Engineer: An arginine stands beside a cluster of aromatic side chains on our target, a peptidylprolyl isomerase from Opisthokonta. The binder is a nanobody, and numbering runs sequentially along each chain, not by an antibody scheme.

Target: MGVEIQRIKPGDGKTFPQEGDKVQIHYVGKLQATGEQFDSSRDRGKPFETLIGMKKVIKGVPQLSLGEKAVLTISPDYGYGAKGYPPVIPPNSTLIFEVELLKIN

Starting binder: QLQLVETGGGLVKPGGSLRLSCVVSGFTVSTAILAWVRQAPGKELEWVSSIKAKAGKTYYEDSVKGRFTISTDNAKNTLYLQMSSLKPEDTAVYYCARFEGFNLGFDYWGQGTQVTVSS

Predicted starting complex, target first:
């Protein structure tokens, strides 16, 4: 249901992204149903950068503290929904994102 | 800054061939997930083909399968779409785009190149 977080490596426990902050993360995205990786910033060798609060971004990063690694489980309604994004994301896909919060601003 | 620039469009007769190029700067094609997407006059955007460059996996929409080939040239940091057996239905503006799964779709697009297939 929504975004579930399994924490893997603790962050600093104090510094959390706020709306409007710029964050850098590494992520690996997989389809829960098949285990297939559909995307990875680690494969590109460059952290993914985004602003916190954008509507078209996977949610959950603001709940991580600086340096934290976590696995985010994203229900379809928080991901690509009933339509998916063929051919990369099938319809009604639950997504697994392994995320590391590298930098805030 | 990220930039994708398409070239190679033009007017071609049915049955002809064209090769579209998408020159990329600001990121490396060899590790990207890239796509060709087209828009015919008065129609919605239609996904055509994708490549997961690192894995070497290619994907095609059914109507272009066997006629179009997506590829990359890592040394030139360029994505290609080789189109053959072109039909009037292939007439469209063709865009290259980068898939970014954390941004729920394509985050960067080129400006497009026009392909017109007509007698």
């Amino acid at each position: 249901m929504g975004v579930e977080i399994q924490r893997i490596k603790p962050g600093d426990g104090k510094t959390f992204p706020q709306e409007g902050d710029k964050v850098q993360i590494h992520y690996v995205g997989k389809l829960q149903a098949t285990g297939e990786q559909f995307d990875s910033s680690r494969d590109r060798g460059k952290p993914f950068e985004t602003l916190i609060g954008m509507k078209k971004v996977i949610k959950g990063v603001p709940q991580l503290s600086l340096g934290e690694k976590a696995v985010l489980t994203i229900s379809p309604d928080y991901g690509y929904g009933a339509k998916g994004y063929p051919p990369v994301i099938p319809p009604n896909s639950t997504l697994i994102f392994e995320v590391e919060l590298l930098k805030i601003n | 800054q990220l930039q994708l620039v398409e070239t190679g469009g033009g007017l071609v007769k049915p049955g002809g061939s064209l090769r579209l190029s998408c020159v990329v700067s600001g990121f490396t094609v060899s590790t990207a997930i890239l796509a060709w997407v087209r828009q015919a006059p008065g129609k919605e955007l239609e996904w055509v083909s994708s490549i997961k460059a690192k894995a070497g996996k290619t994907y095609y929409e059914d109507s272009v399968k066997g006629r179009f080939t997506i590829s990359t040239d890592n040394a030139k940091n360029t994505l290609y779409l080789q189109m053959s057996s072109l039909k009037p239905e292939d007439t469209a503006v063709y865009y290259c785009a980068r898939f970014e799964g954390f941004n729920l779709g394509f985050d960067y697009w080129g400006q497009g190149t026009q392909v017109t297939v007509s007698s």

Analyst: Every structure and every shift in binding here comes from computation, not measurement. Each mutant is built on the running best, initially the starting binder.

Engineer: With S50L and K54R in the binder's CDR2 loop and F99K in CDR3, would you predict a stronger or weaker binder?

Analyst: Weaker. Neither the start nor the mutant can be placed reliably on the target, so contacts can't explain it. The start is retained.

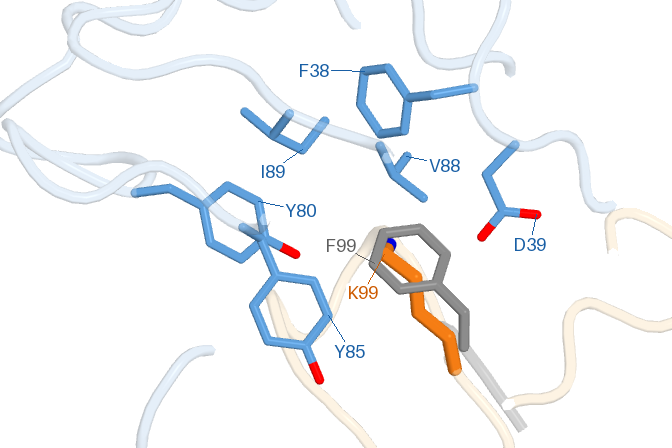
F99K is shown with the old side chain gray, the new one orange, and target residues including Asp39, Tyr80 and Val88 blue. Throughout, dashed lines are the polar contacts of just the one model drawn; the text goes by what most predictions agree on, which may be fewer bonds.

Engineer: Is E100D, in CDR3, expected to bind worse?

Analyst: Yes, worse. The acid keeps its charge and loses a little reach, but without a dependable pose I can't say why that matters.

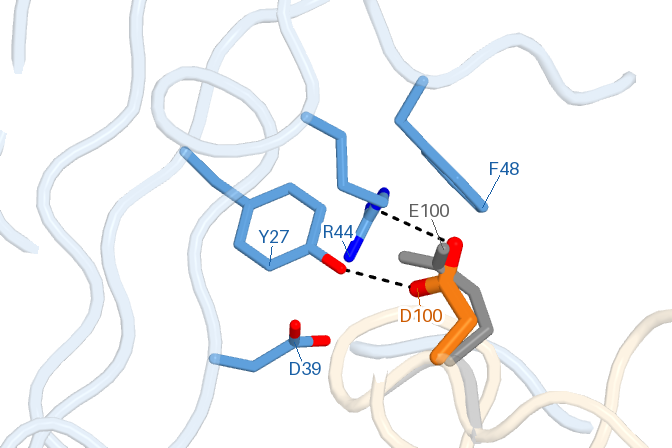
E100D is shown with target Tyr27, Asp39, Arg44 and Phe48.

Engineer: Would F102E, also in CDR3, be expected to bind less well than the running best?

Analyst: Yes, weaker binding is predicted. The placement remains uncertain, so the loss of a hydrophobic ring is only a possible cause.

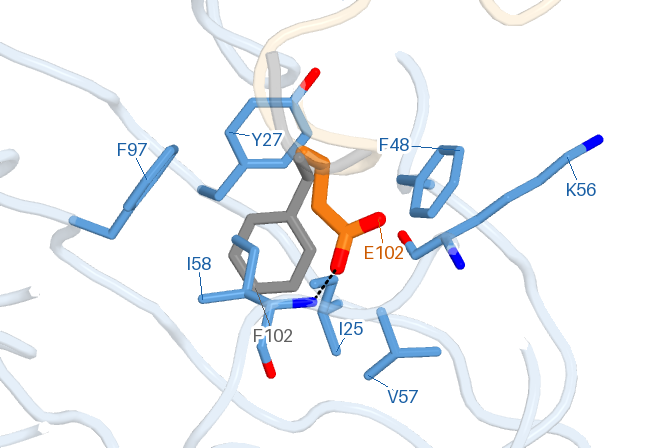
F102E appears among target residues including Tyr27, Phe48, Ile58 and Phe97.

Engineer: Where does the CDR3 mutant with E100N, N103L and L104Y land?

Analyst: Below the running best in predicted binding. With simultaneous changes and no trustworthy pose, no single mutation can be blamed.

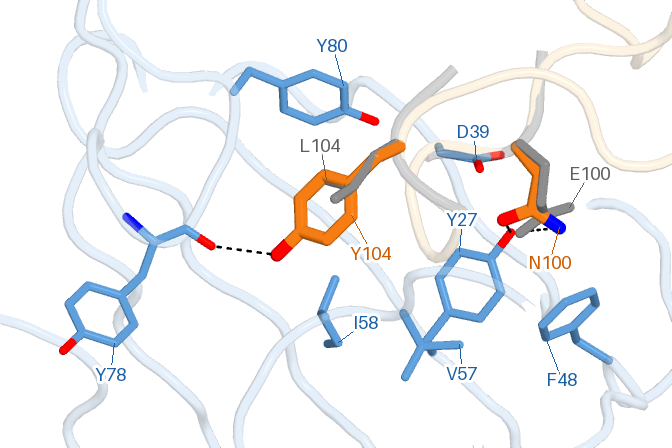
L104Y and E100N appear with target Tyr27, Phe48, Val57 and Tyr80.

Engineer: What happens to affinity when F102P is introduced?

Analyst: Predicted affinity falls. Proline restricts the backbone and lacks an amide hydrogen, either of which might hurt, but there are no reliable contacts to judge by.

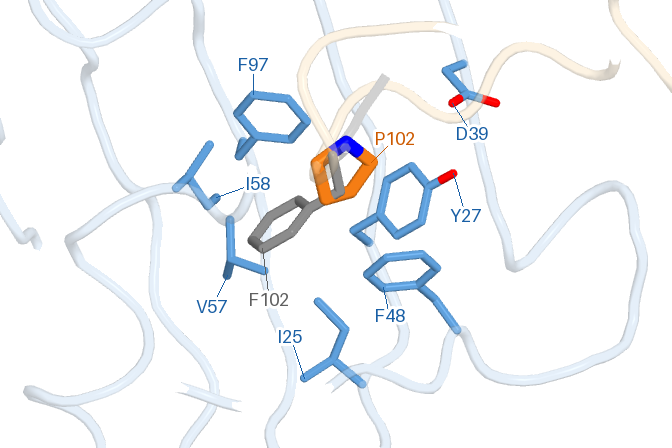
F102P is drawn with target Tyr27, Phe48, Ile58 and Phe97.

Engineer: Where does N103A, in CDR3, stand relative to the running best?

Analyst: Far ahead in predicted binding, and it becomes the running best. The binder now takes a well-defined pose, with its Ala103 against target Phe48. A small nonpolar methyl probably suits that ring better than a polar amide does.

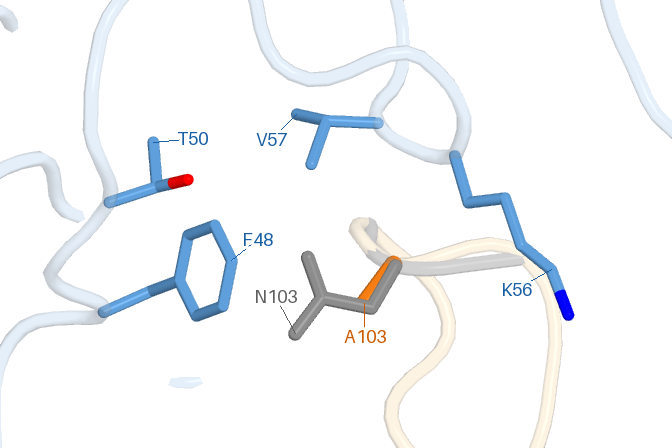
N103A is shown with target Phe48, Thr50, Lys56 and Val57.

Engineer: Now add T28Y and T31G in CDR1, with E100D. What do the old residues touch, and would you call the result stronger or weaker?

Analyst: Binder Thr28 has no consistent partner, and Thr31 rests on target Arg44. Binder Glu100 hydrogen-bonds to target Tyr27, lies against that ring and Phe48, and forms a salt bridge with Arg44, close to the like-charged Asp39.

The prediction is far stronger, and all three mutations are carried forward. Binder Tyr28 lies against target Arg44 and Gly45, with a main-chain hydrogen bond to Arg44. Gly31 only grazes the target, and Asp100 keeps the glutamate's contacts. Binder Phe27 and Ala32 also reach target Arg44, and Ile33 reaches target Val88, though binder Gly105 loses its hydrogen bond to target Tyr80. CDR1 seems to settle around the arginine, but no mutation can take sole credit.

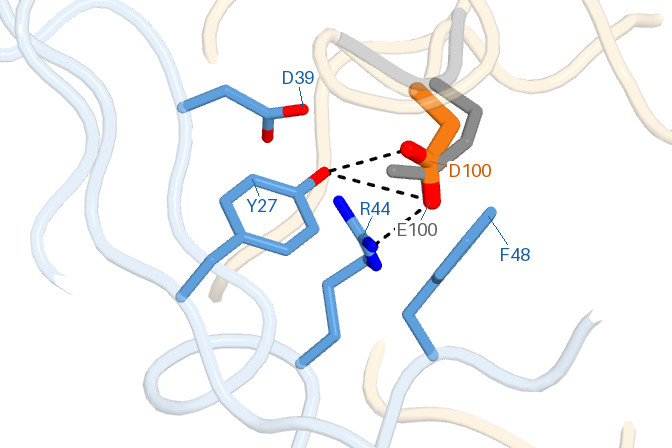
E100D is drawn beside target Tyr27, Asp39, Arg44 and Phe48.

Engineer: Binder Tyr59, in CDR2, leans on target Pro87. Is Y59F going to bind worse?

Analyst: No, about equally in the prediction, so the running best is unchanged. Phenylalanine meets the same proline, suggesting that the hydroxyl adds little.

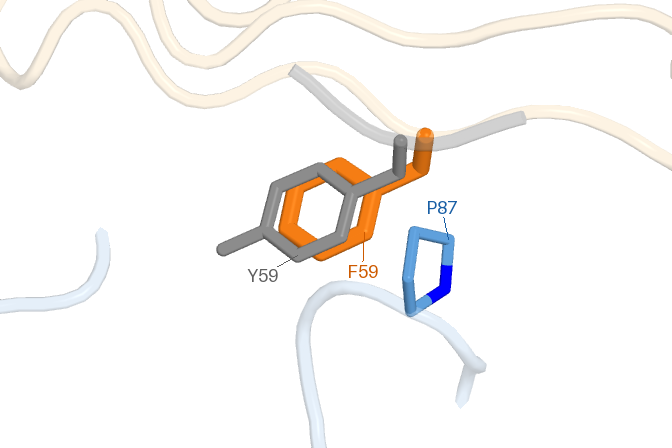
Y59F is shown next to target Pro87.

Engineer: Binder Ser50 brushes target Pro87, and binder Arg98 lies against target Arg44 despite their shared charge. The binder's Gly101 backbone hydrogen-bonds to target Tyr27, Asp39 and Tyr80. Would poorer binding be expected with S50T, R98K and G101E?

Analyst: Yes, much weaker binding is predicted, and the pose becomes uncertain. Another acid near target Asp39 could be repelled, but the other mutations may contribute.

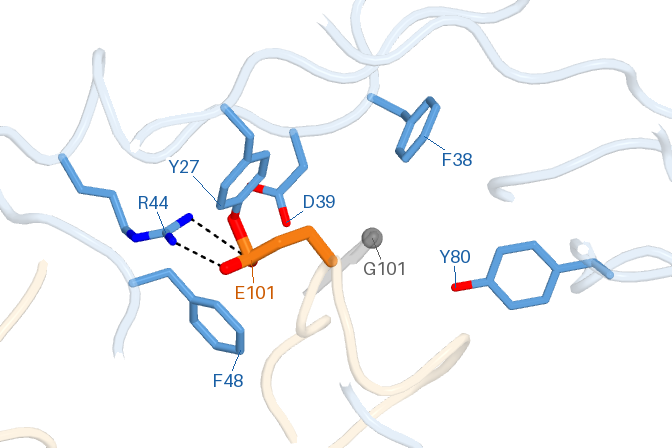
G101E appears with target Tyr27, Asp39, Arg44 and Tyr80.

Engineer: Binder Gly31 skims target Ser40, Asp43 and Arg44. Where does G31R land relative to the running best?

Analyst: Far below it in predicted binding. The new arginine meets target Arg44, while binder Phe27 and Tyr28 lose their hold on that residue, including the main-chain hydrogen bond. Bulk and like charge probably disturb the close fit of CDR1.

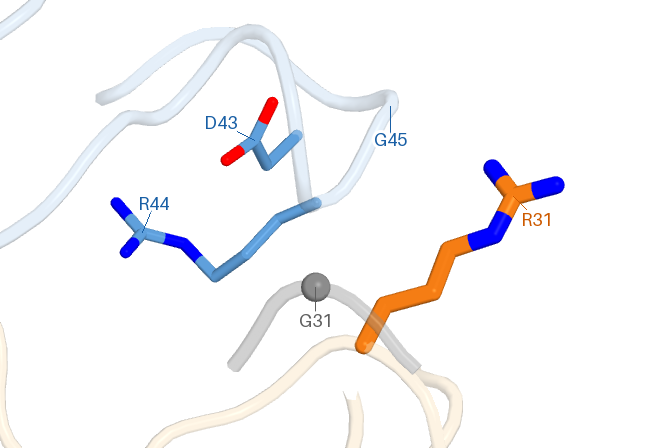
G31R is shown with target Asp43, Arg44 and Gly45.

Engineer: Binder Ala103 sits on target Phe48. What happens to affinity with A103W?

Analyst: Computed affinity falls. Tryptophan keeps target Phe48 and reaches Met54, but neighbouring binder Leu104 loses its backbone hydrogen bond to target Tyr80. Accommodating the large ring may cost the loop more than the extra contact returns.

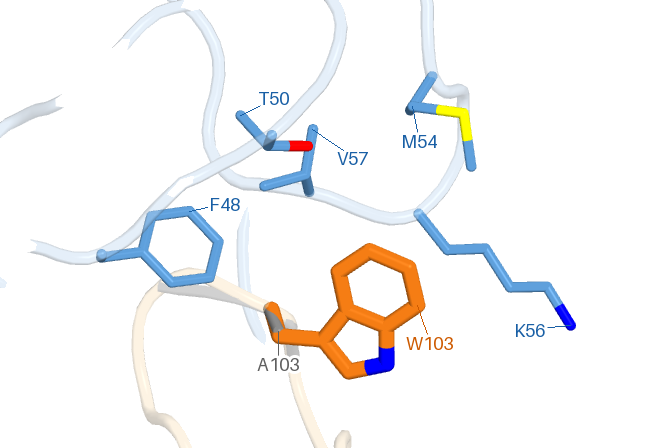
A103W is drawn with target Phe48, Thr50, Met54 and Val57.

Engineer: Binder Gly26, in CDR1, just reaches target Lys46. Where does G26A stand when combined with G31E, near target Arg44, and G101Y, at the glycine bonded to target Tyr27, Asp39 and Tyr80?

Analyst: Far behind the running best, as modelled. The pose shifts. Binder Tyr101 contacts target Phe38, Asp39, Tyr85, Val88 and Ile89, but keeps only the backbone bond to Tyr80. Binder Ala26 still grazes target Lys46, and binder Glu31 meets target Arg44 as Phe27 and Tyr28 leave it. New contacts with target Glu49, Thr50 and Leu51 apparently don't compensate. Crowding is plausible, though I can't assign it to one position.

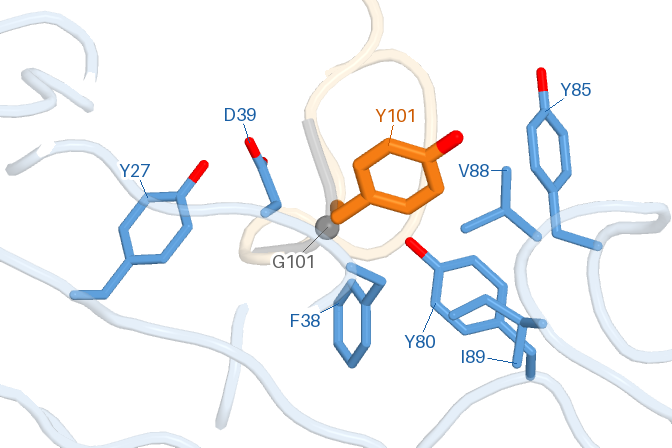
G101Y appears among target Phe38, Asp39, Tyr80, Tyr85 and Ile89.

Engineer: Binder Tyr28 covers target Arg44 and Gly45, binder Asp100 bonds to target Tyr27 and Arg44, and binder Ala103 touches target Phe48. With Y28T, D100N and A103E, is the result stronger or weaker?

Analyst: Far weaker, by prediction. Binder Thr28 keeps the main-chain bond but not the ring's packing, and Asn100 loses the salt bridge. Binder Glu103 gains a hydrogen bond to target Thr50 and a salt bridge with Lys55, yet binder Gly101 and Leu104 lose backbone bonds to target Tyr27 and Tyr80, respectively. The new polar contacts seem a poor trade for those lost.

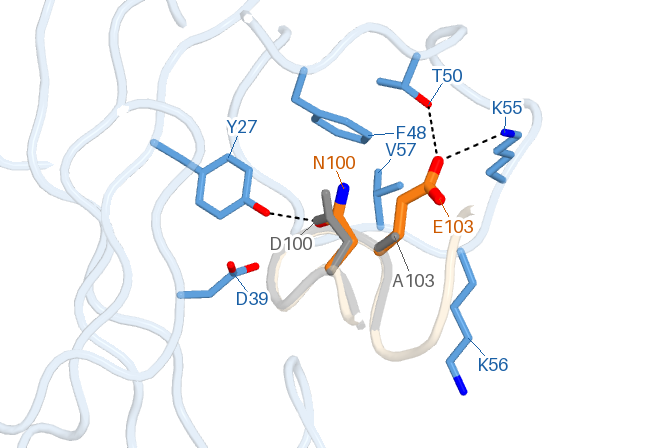
D100N and A103E are shown with target Tyr27, Phe48, Thr50 and Lys55.

Engineer: Take G31S and D100K, both beside target Arg44, with A103G at the contact with target Phe48. Is that going to bind worse?

Analyst: Yes, it's predicted to be far worse, with no convincing placement. Lysine would put a positive charge near the arginine, and glycine removes the methyl from the ring. Both are plausible causes, but neither is isolated.

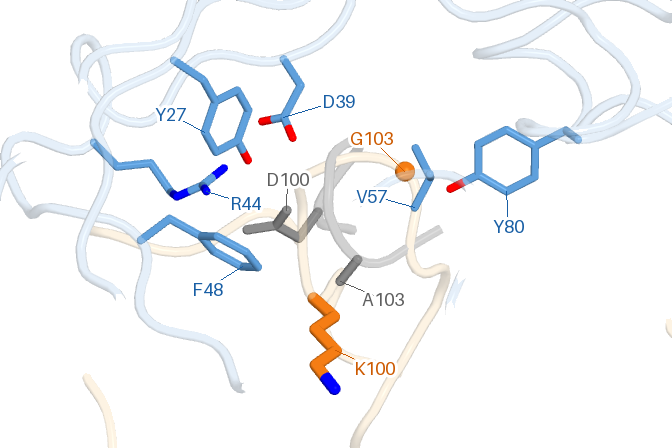
D100K and A103G are drawn with target Tyr27, Asp39, Arg44 and Phe48.

Engineer: Binder Phe102 fills a pocket of target Ile25, Tyr27, Phe48, Ile58, Val61, Leu72, Phe97 and Val99, with a main-chain bond to Ile58. Binder Asp100 and Gly101 supply the polar contacts beside it. Would weaker binding be expected from D100T, G101L and F102V?

Analyst: No, comparable binding is predicted, and the running best stays. Binder Thr100 gives up the acid's contacts for a backbone bond to target Tyr80. Binder Val102 fills less of the pocket but keeps the bond to target Ile58. Meanwhile binder Leu101 reaches target residues including Leu31, Phe38, Leu95 and Phe97, retaining backbone bonds to Asp39 and Tyr80. Its hydrophobic packing may offset the losses on either side.

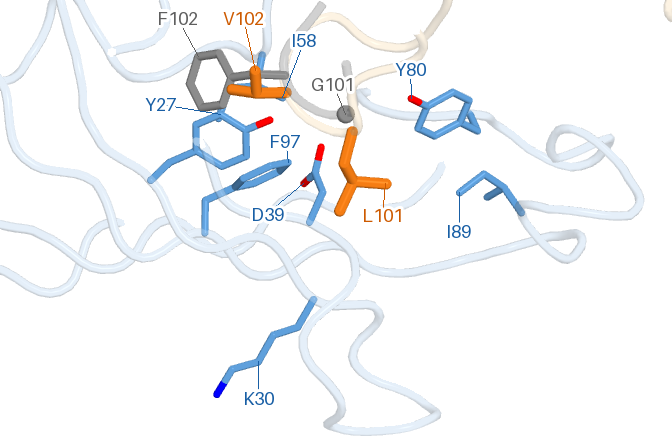
F102V and G101L appear with target Tyr27, Asp39, Ile58, Tyr80 and Phe97.

Engineer: D100I, F102Y and A103W replace the partner of target Arg44, the pocket-filling ring and the methyl on target Phe48. Where does that mutant land?

Analyst: Far below the running best in the prediction, and without a settled pose. Tryptophan is already unfavorable alone; removing the acid and burying a hydroxyl may add to the cost.

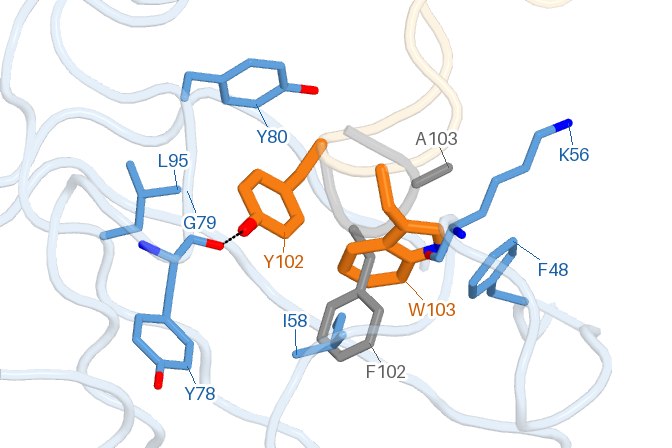
F102Y and A103W are shown with target Phe48, Lys56, Ile58 and Tyr80.

Engineer: Binder Tyr28, Gly31 and Asp100 all border target Arg44. What happens to affinity with Y28T, G31N and D100N?

Analyst: Modelled affinity falls sharply. Binder Asn31 hydrogen-bonds to the backbone of target Asp43, but binder Thr28 has no lasting contact, and Phe27 and Ala32 leave the arginine. Binder Asn100 keeps target Tyr27 and Phe48 without the salt bridge. The combined loss around target Arg44 is the likely cause.

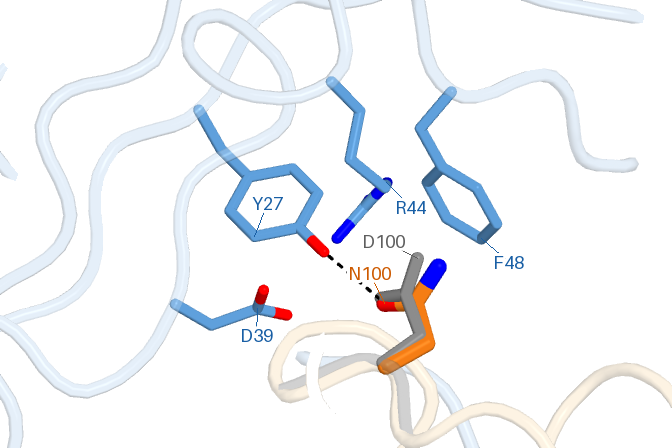
D100N is drawn with target Tyr27, Asp39, Arg44 and Phe48.

Engineer: Binder Leu104 lies across target Lys56, Val57, Ile58, Gly79 and Tyr80, with a backbone bond to that tyrosine. Where does L104N stand?

Analyst: Far behind the running best in predicted binding. Asparagine keeps that bond but packs against only target Val57 and Tyr80. Binder Asp100 also loses target Tyr27, and binder Phe102 loses its bond to target Ile58. The side chains are similar in size, so leucine's nonpolar surface probably helps seat the whole loop.

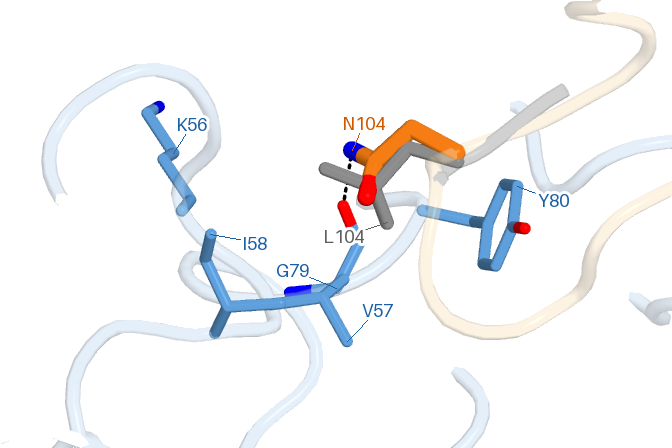
L104N appears with target Lys56, Val57, Ile58, Gly79 and Tyr80.

Engineer: Binder Asp100 and Gly101 both hydrogen-bond to target Tyr27, while Asp107, further along CDR3, grazes target Phe48. Would you call D100A with G101A and D107T stronger or weaker?

Analyst: Weaker, according to the prediction. Binder Ala101 keeps the glycine's backbone bonds and adds packing against target Phe38, Asp39 and Phe97. However, binder Ala100 retains only target Phe48, and binder Thr107 has no stable contact. Binder Trp47 and Phe99 also lose target Pro87 and Tyr80, respectively. The missing salt bridge and hydrogen bond at position 100 may matter, but the effects aren't separable.

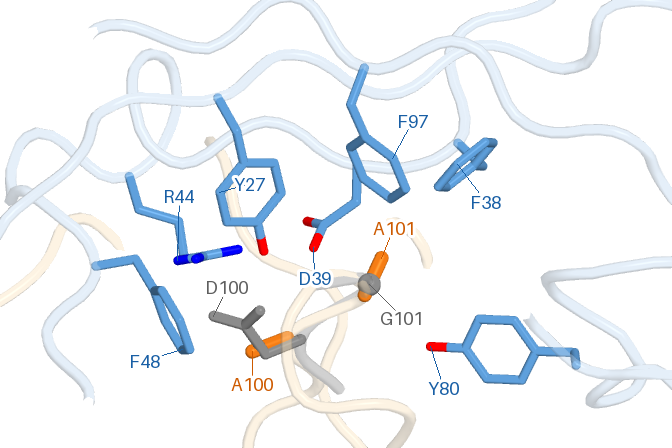
G101A and D100A are shown with target Tyr27, Phe38, Asp39, Arg44 and Phe48.

Engineer: Which design is best overall?

Analyst: The one carrying T28Y, T31G, E100D and N103A, predicted to bind far better than the start and with a confidently modelled interface.

Its sequence: QLQLVETGGGLVKPGGSLRLSCVVSGFYVSGAILAWVRQAPGKELEWVSSIKAKAGKTYYEDSVKGRFTISTDNAKNTLYLQMSSLKPEDTAVYYCARFDGFALGFDYWGQGTQVTVSS

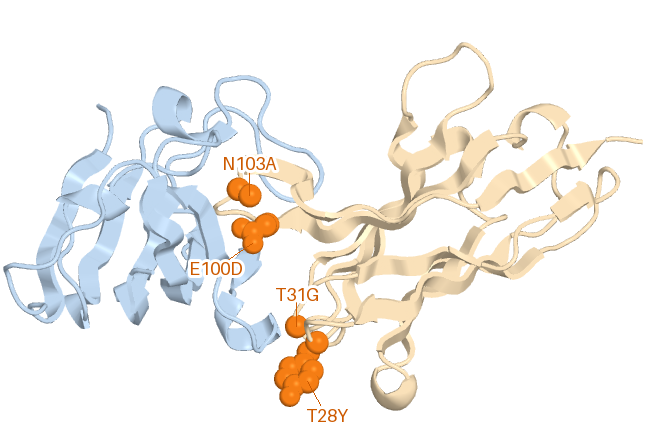
The whole complex has the target pale blue, the binder pale orange, and side chains that differ from the start as orange spheres.

Engineer: What does this target want from a binder?

Analyst: The predictions favor a hydrophobic CDR3 tip: phenylalanine at 102 in the pocket, alanine at 103 against target Phe48, and leucine at 104 by target Val57 and Tyr80. Beside them, an acid at binder position 100 engages target Tyr27 and Arg44, while binder Gly101 offers backbone hydrogen bonds. That arrangement isn't unique, since threonine, leucine and valine together at 100 to 102 do about as well.

They also favor CDR1 lying close around target Arg44, with tyrosine at 28 and glycine at 31. Binder Ile33, Trp47, Tyr59, Phe99 and Phe106 cover the target loop from Tyr85 to Ile89, and phenylalanine serves equally at 59.

They disfavor arginine at binder position 31, tryptophan at 103, a polar amide at 103 or 104, and combinations that drop the acid at 100 without substantial new hydrophobic packing. Extra contacts are not predicted to pay when they come with a disrupted CDR1 fit around the target's arginine.